Substitutions in a minibinder against a probable bacterial nicotinate-nucleotide adenylyltransferase

Target sequence: MKPRRIGLFGGTFDPPHFGHVAALRAAASTGRFDLIEVTVAGDPYRKSLEWVVLGAPVRLAMAQVAFADLDLVEVSNREILRVGPSYTIDTVRELLNEAQSVDLIVGADLALQLDGWHQADALRDLVKVGVVPRPGSVTVEPPGWDSYQIPMDPVDLSSSFIRGLDYSSDSLKNFVPEQVIPLYEGARR

Starting binder sequence: MTFEEMLEQIQADQPEARRALGEYAREMGDDEMTLKLARMFVDYFPVKGEQAVDQLEEEIRQGGLR

In silico complex, binder last:
Amino acid sequence: MKPRRIGLFGGTFDPPHFGHVAALRAAASTGRFDLIEVTVAGDPYRKSLEWVVLGAPVRLAMAQVAFADLDLVEVSNREILRVGPSYTIDTVRELLNEAQSVDLIVGADLALQLDGWHQADALRDLVKVGVVPRPGSVTVEPPGWDSYQIPMDPVDLSSSFIRGLDYSSDSLKNFVPEQVIPLYEGARR
Amino acid sequence: MTFEEMLEQIQADQPEARRALGEYAREMGDDEMTLKLARMFVDYFPVKGEQAVDQLEEEIRQGGLR
């Protein structure tokens, strides 16, 4: 069986946007991966009063259409379907049953928070970390993690900025792939 | 279960998802992707078996979700 080098790219994707597309293209262009798995976060294990996102199935559908044409990229529902709490290390362990290596692909802001993730000590021993640059976050090297930089220019987009916009399809098409728009607008009616 | 009963089951569990799928089918007209999205929703909202997916596929093939 040929070993596979997998990049793991997680997110909420409410909505997915061109910043996500750019990061996935940049990761695919590194030559480090045979497959990039995009995992869509389930609905929150612990609700926050500030957490206002579309349900997991719609976010999965939006990711699927947003990333359908990207080389090496596959969207997965494994975290959405998991019973009980879902942690990144659970996904990494599942993938390592089939792959030789798993790298985490994370934004620079999240890279600084890796020590607080569930079973972070074990996770650190299992993965390398590909850091995606973010606006205002110059090169980030999370201490204690085996990491590298994904070469790309930062993209100044966030899903929360997009959720605050007028929901006309004309304004959204500057920020999200066109196929996302009817899913996003249909769900929010 | 009829096609409409399956759609009502999806709406009862996640009406956002049903509205999103309906708007996508109306605006984009991509039967292959629309069926893929429908299958993803069935996997998330368990309904009785493969019959729900087959019935949705037939409705899309015969003129969609109008």
């Amino acid at each position: 069986m040929k070993p596979r080098r997998i990049g793991l790219f997680g997110g909420t994707f409410d909505p997915p946007h061109f910043g996500h597309v750019a990061a996935l293209r940049a990761a695919a262009s590194t030559g480090r991966f045979d497959l990039i798995e995009v995992t869509v976060a389930g609905d929150p294990y612990r609700k926050s009063l500030e957490w206002v996102v579309l349900g997991a199935p719609v976010r999965l559908a939006m990711a699927q259409v947003a990333f359908a044409d990207l080389d090496l990229v596959e969207v997965s529902n494994r975290e959405i379907l998991r019973v009980g709490p879902s942690y990144t290390i659970d996904t990494v362990r599942e993938l390592l049953n089939e792959a030789q290596s798993v790298d985490l692909i994370v934004g620079a802001d999240l890279a600084l928070q890796l020590d607080g993730w569930h079973q972070a000590d074990a996770l650190r021993d299992l993965v390398k970390v590909g850091v995606v640059p973010r606006p205002g976050s110059v090169t980030v090297e999370p201490p204690g993690w085996d990491s590298y930089q994904i070469p790309m220019d930062p993209v100044d987009l966030s899903s929360s900025f997009i959720r605050g916009l007028d929901y006309s399809s004309d304004s959204l098409k500057n920020f999200v792939p066109e196929q996302v728009i009817p899913l996003y607008e249909g769900a929010r009616r | 279960m009829t096609f409409e009963e399956m759609l009502e089951q999806i709406q009862a569990d996640q009406p956002e998802a049903r509205r999103a799928l309906g708007e996508y089918a109306r605006e984009m007209g991509d039967d292959e992707m629309t069926l893929k999205l429908a299958r993803m929703f069935v996997d998330y909202f368990p309904v009785k078996g493969e019959q729900a997916v087959d019935q949705l596929e037939e409705e899309i093939r015969q003129g969609g979700l109008r």

All structures here, and all verdicts on whether a change strengthens, weakens or preserves binding, are computed rather than measured.

Design 1. Does Y24R+D43F compromise recognition of the target, with the starting binder as the reference? Prediction: yes, recognition is severely compromised. Y24, in binder helix 1, rests against target V65, Q179, P182 and L183, while the binder's D43, in helix 2, makes no lasting contact. The variant cannot be placed reliably on the target. Arginine plausibly suits that largely nonpolar patch less well than an aromatic ring, though neither substitution is tested alone.

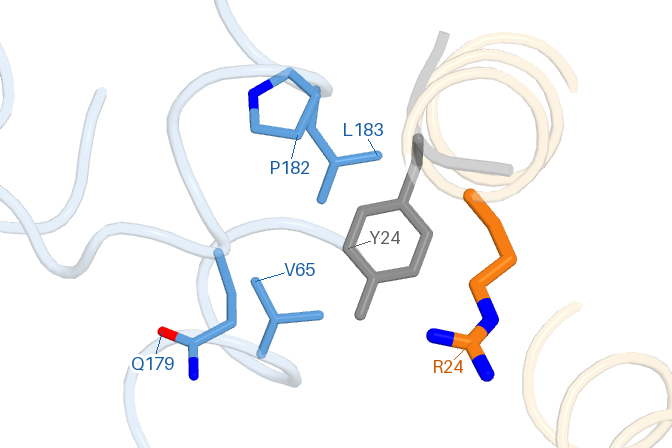
Y24R overlaid on the reference pose, with the old side chain gray, the new one orange and target V65, Q179, P182 and L183 blue. Dashes in these pictures mark polar contacts in a single prediction; the description keeps to bonds found in a majority of the models.

Design 2. Is binding lost with L37S+M40W? Prediction: yes, binding declines sharply. In binder helix 2, L37 touches target A61, Q64, V65 and L183, and M40 lies against target L60 and Q64. No dependable binding arrangement emerges for the variant. A small, polar serine probably gives up leucine's hydrophobic packing, and tryptophan may be too bulky to replace a flexible methionine.

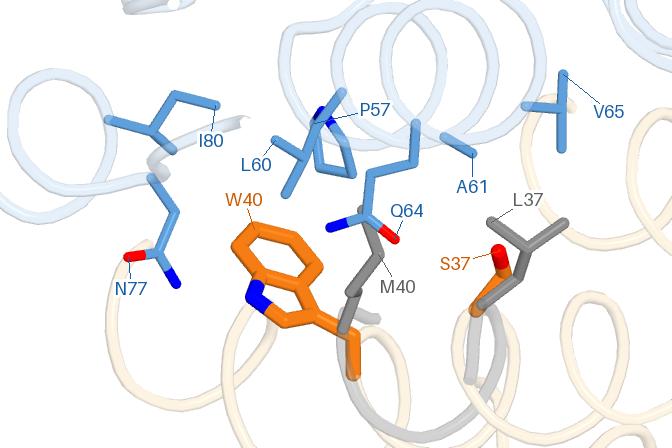
L37S+M40W with nearby target residues, including L60, A61, Q64 and V65.

Design 3. Is binding to the target preserved in the M40S+D43H variant? Prediction: yes, essentially preserved. Binder position 40 exchanges its packing against target L60 and Q64 for a hydrogen bond to Q64. The binder's H43 reaches target L81, where the aspartate had no regular partner. These gains may offset the missing methionine, and the starting binder remains the reference.

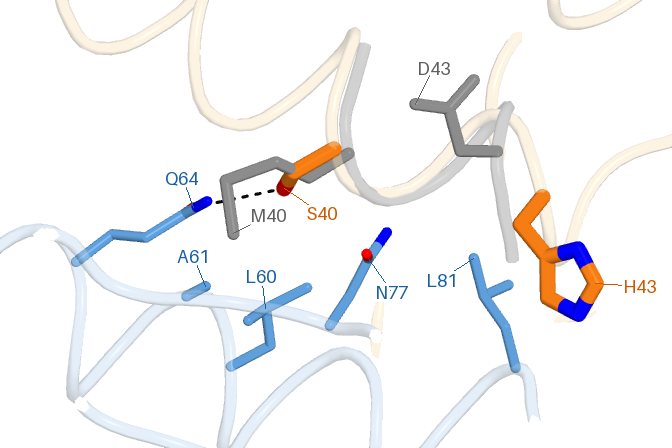
M40S+D43H beside target L60, A61, Q64, N77 and L81.

Design 4. Is there any binding benefit from A20Y+E23W? Prediction: none, the pair is a serious liability. In binder helix 1, A20 fits against target V58, L183 and A187, while E23 touches target P182 and G186 and forms a salt bridge with R189. The variant's position on the target is uncertain. Tyrosine likely crowds a space suited to a methyl group, and uncharged tryptophan cannot supply the salt bridge.

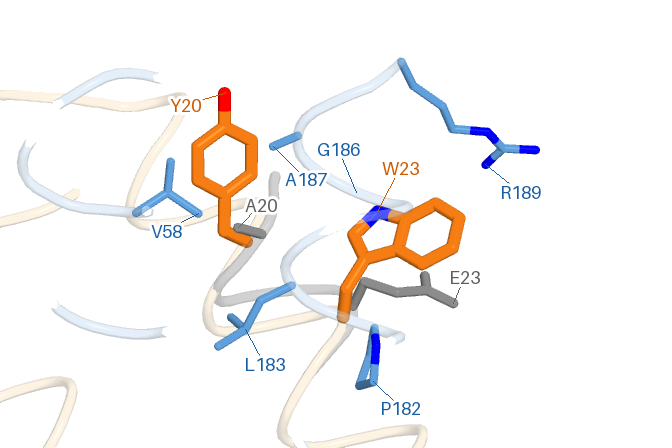
A20Y+E23W among target V58, P182, L183, G186, A187 and R189.

Design 5. Is E16M+F41V harmful or helpful to the complex with the target? Prediction: very harmful. E16, in binder helix 1, hydrogen bonds to the backbone of target G55 and touches A187. F41, in binder helix 2, covers target P57 and A61. Without a trustworthy model of the new complex, the cause is an inference: methionine lacks the polar group for that bond, and valine may be too short to stand in for the ring.

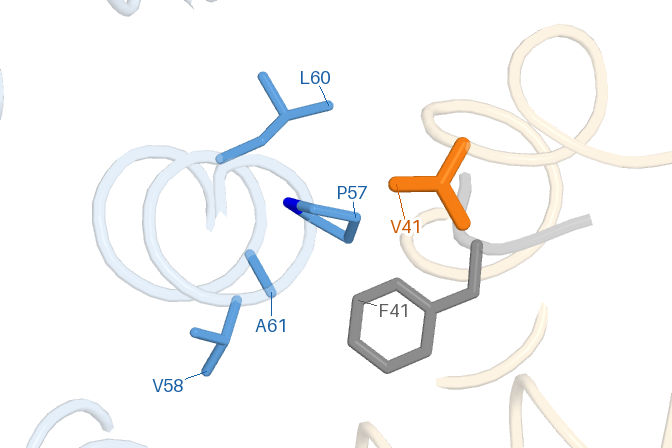
F41V next to target P57, V58, L60 and A61.

Design 6. Does Y24N+F41W compromise recognition of the target? Prediction: yes, recognition suffers greatly. Two aromatic contacts change together, binder Y24 on the target patch around V65 and L183, and binder F41 on target P57 and A61. The variant finds no convincing fit. Asparagine offers much less nonpolar surface than tyrosine, and tryptophan may overfill the phenylalanine site, so either could be responsible.

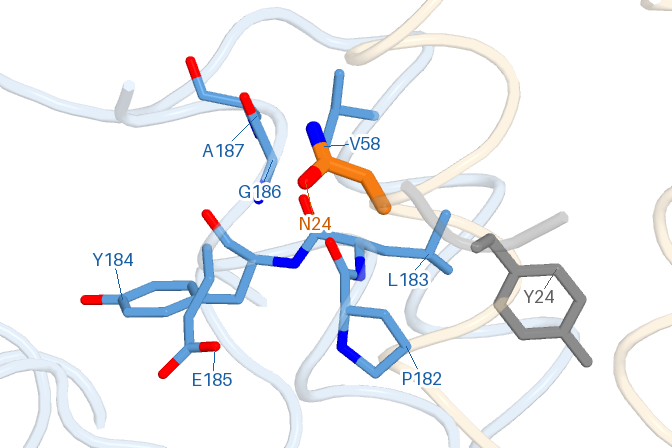
Y24N superimposed on the reference pose, with target V58 and P182 through A187.

Design 7. Is binding lost with M28L+M40I? Prediction: yes, binding falls steeply. M28, in binder helix 1, meets target Q179 and P182, and binder M40 meets target L60 and Q64. Both replacements are hydrophobic, yet the variant has no well-defined bound position. Branched side chains may fit poorly where methionine can bend. Since serine is tolerated at position 40 in design 3, losing that methionine is unlikely to be the whole explanation.

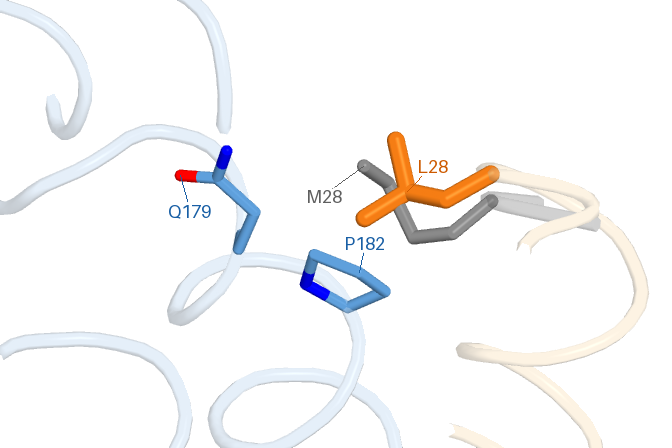
M28L alongside target Q179 and P182.

Design 8. Is binding to the target preserved in the E16Q+D43I variant? Prediction: preserved and improved. Binder Q16 keeps the hydrogen bond to the target G55 backbone and the contact with A187, and adds packing against L54 and V58. A neutral amide may settle among these nonpolar groups more easily than a charged carboxylate. Binder I43, like the aspartate before it, has no consistent contact, and binder L37 loses touch with target Q64 and V65. The gain cannot be assigned to one substitution, and both carry forward in the new reference.

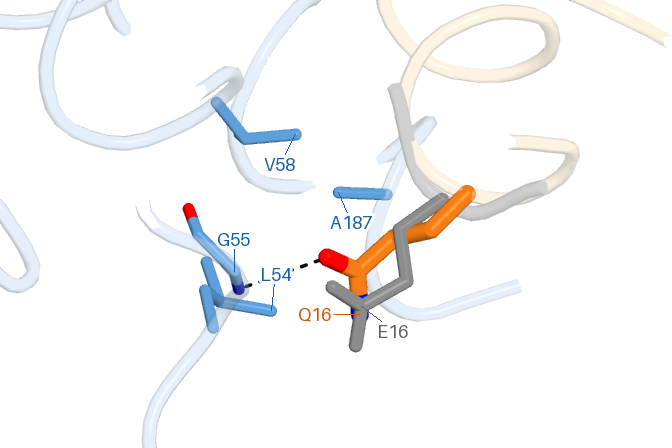
E16Q with target L54, G55, V58 and A187.

Design 9. Is there any binding benefit from E27R+I43H? Prediction: none, it is a major liability. E27, in binder helix 1, leans on target P182, while binder I43 has no regular partner. The variant's contacts cannot be established. Histidine at position 43 is tolerated in design 3, which casts suspicion on the charge reversal at 27, but here it displaces an isoleucine that may itself be useful.

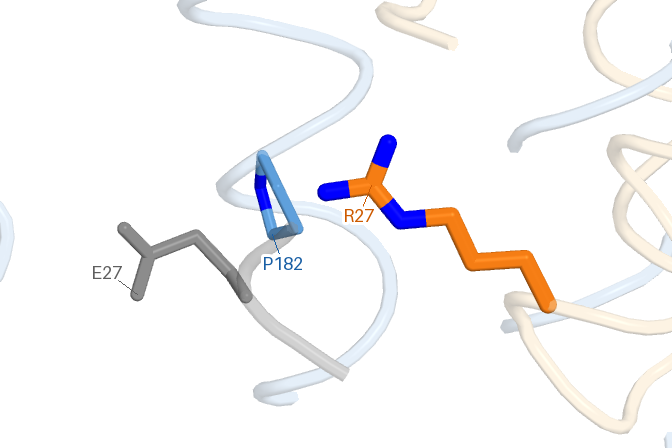
E27R overlaid on the reference pose, beside target P182.

Design 10. Is A17T+E23Q harmful or helpful to the complex? Prediction: strongly harmful. Position 17, in binder helix 1, only grazes target P57 and V58 as either alanine or threonine. Binder Q23 retains contact with target P182 and G186, adding E185 and a hydrogen bond to the G186 backbone, but the salt bridge to R189 disappears. Elsewhere, binder L37 regains target Q64 and V65, and binder M40 trades target A61 for Q64. The missing charge pair is a plausible cause, although threonine may contribute.

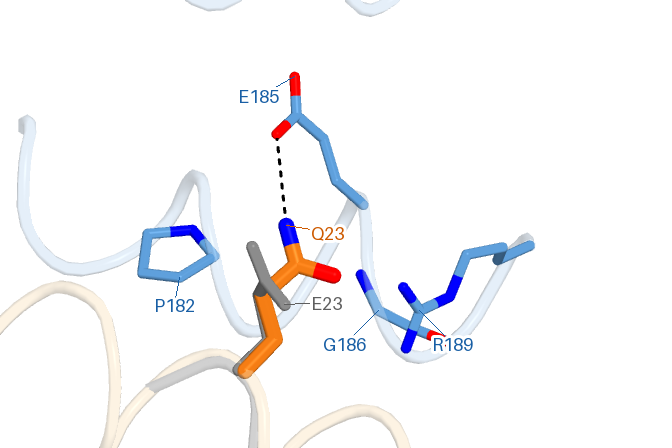
E23Q near target P182, E185, G186 and R189.

Design 11. Does R19Q+Y44L compromise recognition of the target? Prediction: yes, by a wide margin. R19, in binder helix 1, hydrogen bonds to the target backbone at A187 and R189, whereas glutamine bonds to the backbone at G186 and R189 and lies against both. Y44, in binder helix 2, merely brushes target L81 in this reference, while leucine engages P57, L60 and L81. The binder also shifts on the target. The new contacts do not explain the decline, which may reflect a poorer overall fit.

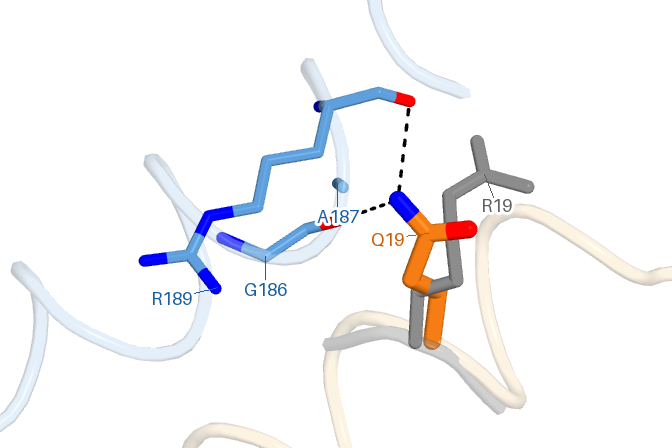
R19Q with target G186, A187 and R189.

Design 12. Is binding lost with A20L+Y44V? Prediction: yes, binding drops heavily. Binder A20 nestles against target V58, L183 and A187, and binder Y44 skims target L81. No reliable complex is obtained after the change. As in design 4, a larger residue at position 20 accompanies a large loss, suggesting little spare room, although each case includes a second substitution.

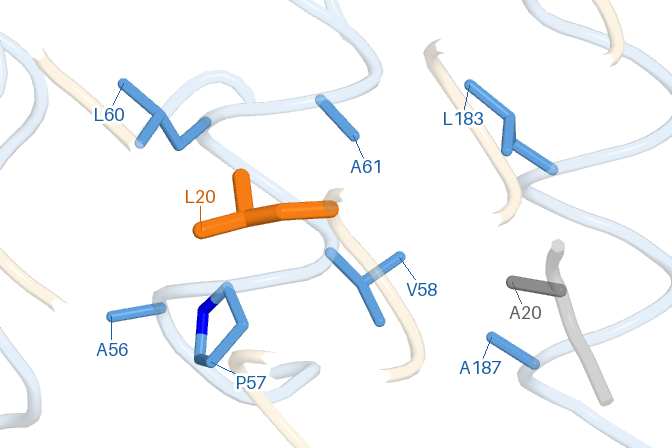
A20L superimposed on the reference pose, among target residues including V58, L183 and A187.

Design 13. Is binding to the target preserved in the A17L+Y24L variant? Prediction: no, it is greatly reduced. Binder A17 sits at the edge of target P57 and V58, and binder Y24 covers target V65, Q179 and L183. Where the variant would sit is unclear. Arginine, asparagine and leucine at position 24 all appear in poorer designs, hinting that tyrosine's shape matters beyond hydrophobicity. Crowding at position 17 is also possible.

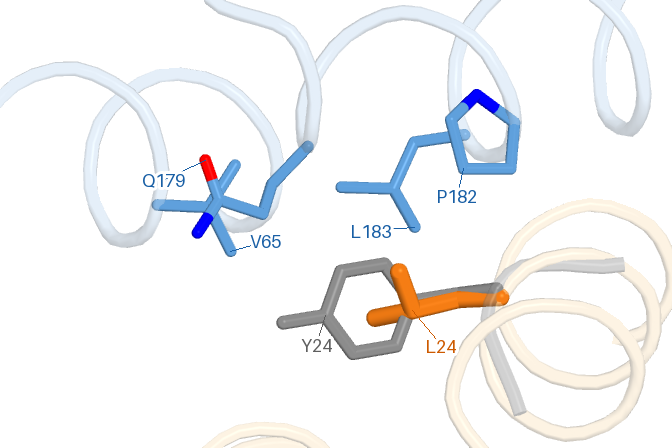
Y24L beside target V65, Q179, P182 and L183.

Design 14. Is there any binding benefit from E4S+Q14L? Prediction: yes, a large benefit. Both positions lie in binder helix 1. Position 4 has no persistent contact before or after, and L14 gives up the contact that Q14 makes with target P57. Binder D13 now rests on P57, while also approaching the like-charged target D43. Binder L37 recovers target Q64, and binder M40 leaves target A61. These contacts do not readily explain the gain, which might come indirectly from altered packing within the binder. Both substitutions join the reference.

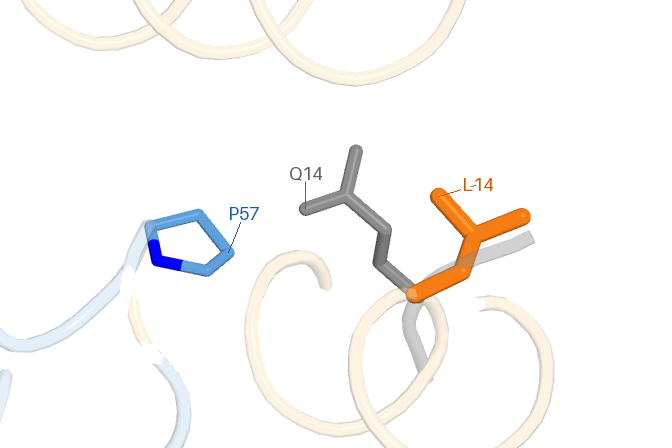
Q14L shown with target P57.

Design 15. Is D13N+Y44R harmful or helpful to the complex? Prediction: highly harmful. In the reference, binder D13 touches target P57 near target D43, and binder Y44 lies across target A56, P57 and I80. The variant yields no credible bound arrangement. Asparagine should ease the repulsion between the aspartates, so putting arginine on a nonpolar patch seems the likelier problem, though the two effects are not separated.

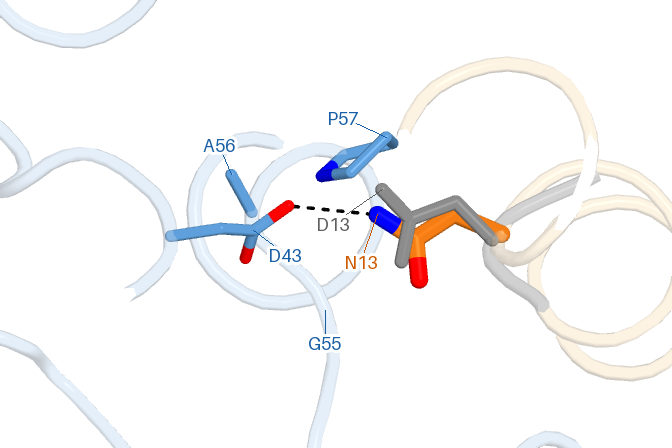
D13N near target D43, G55, A56 and P57.

The best binder overall is design 14, which carries E4S+Q14L+E16Q+D43I and is predicted to bind far better than the starting binder, with a confidently modelled interface.

Final sequence: MTFSEMLEQIQADLPQARRALGEYAREMGDDEMTLKLARMFVIYFPVKGEQAVDQLEEEIRQGGLR

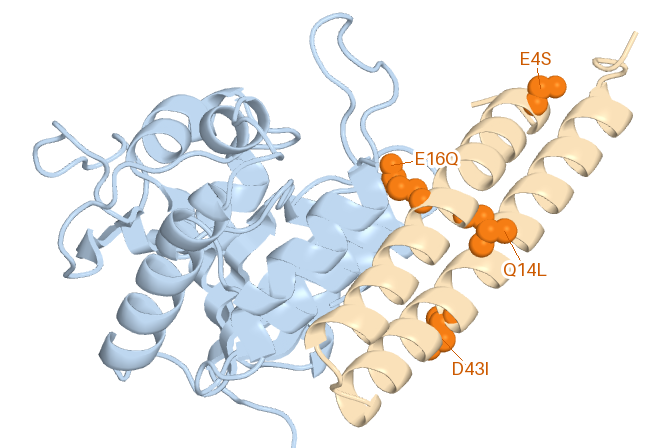
The final complex, with the target pale blue, the binder pale orange and the side chains changed by E4S+Q14L+E16Q+D43I as orange spheres.

What does this target want from a binder? The predictions favor two helices covering the largely nonpolar target surface formed by P57, V58, A61, V65, P182 and L183. On binder helix 1, that means a small A20, an aromatic Y24 and a flexible M28. On helix 2, it means a hydrophobic L37 and the rings of F41 and Y44. Binder position 40 accepts methionine, or serine when paired with H43. The favored polar contacts run from binder Q16 to the target G55 backbone, from binder R19 to the target backbone at G186, A187 and R189, and from the negatively charged binder E23 to target R189. Binder S4, L14 and I43 belong to the favored combination despite making no steady contact.

The predictions argue against adding bulk at binder position 20, removing the charge at 23, placing arginine at 24, 27 or 44, and assuming that one hydrophobic side chain can replace another. Because every design changes two residues, each preference for a single position remains an inference.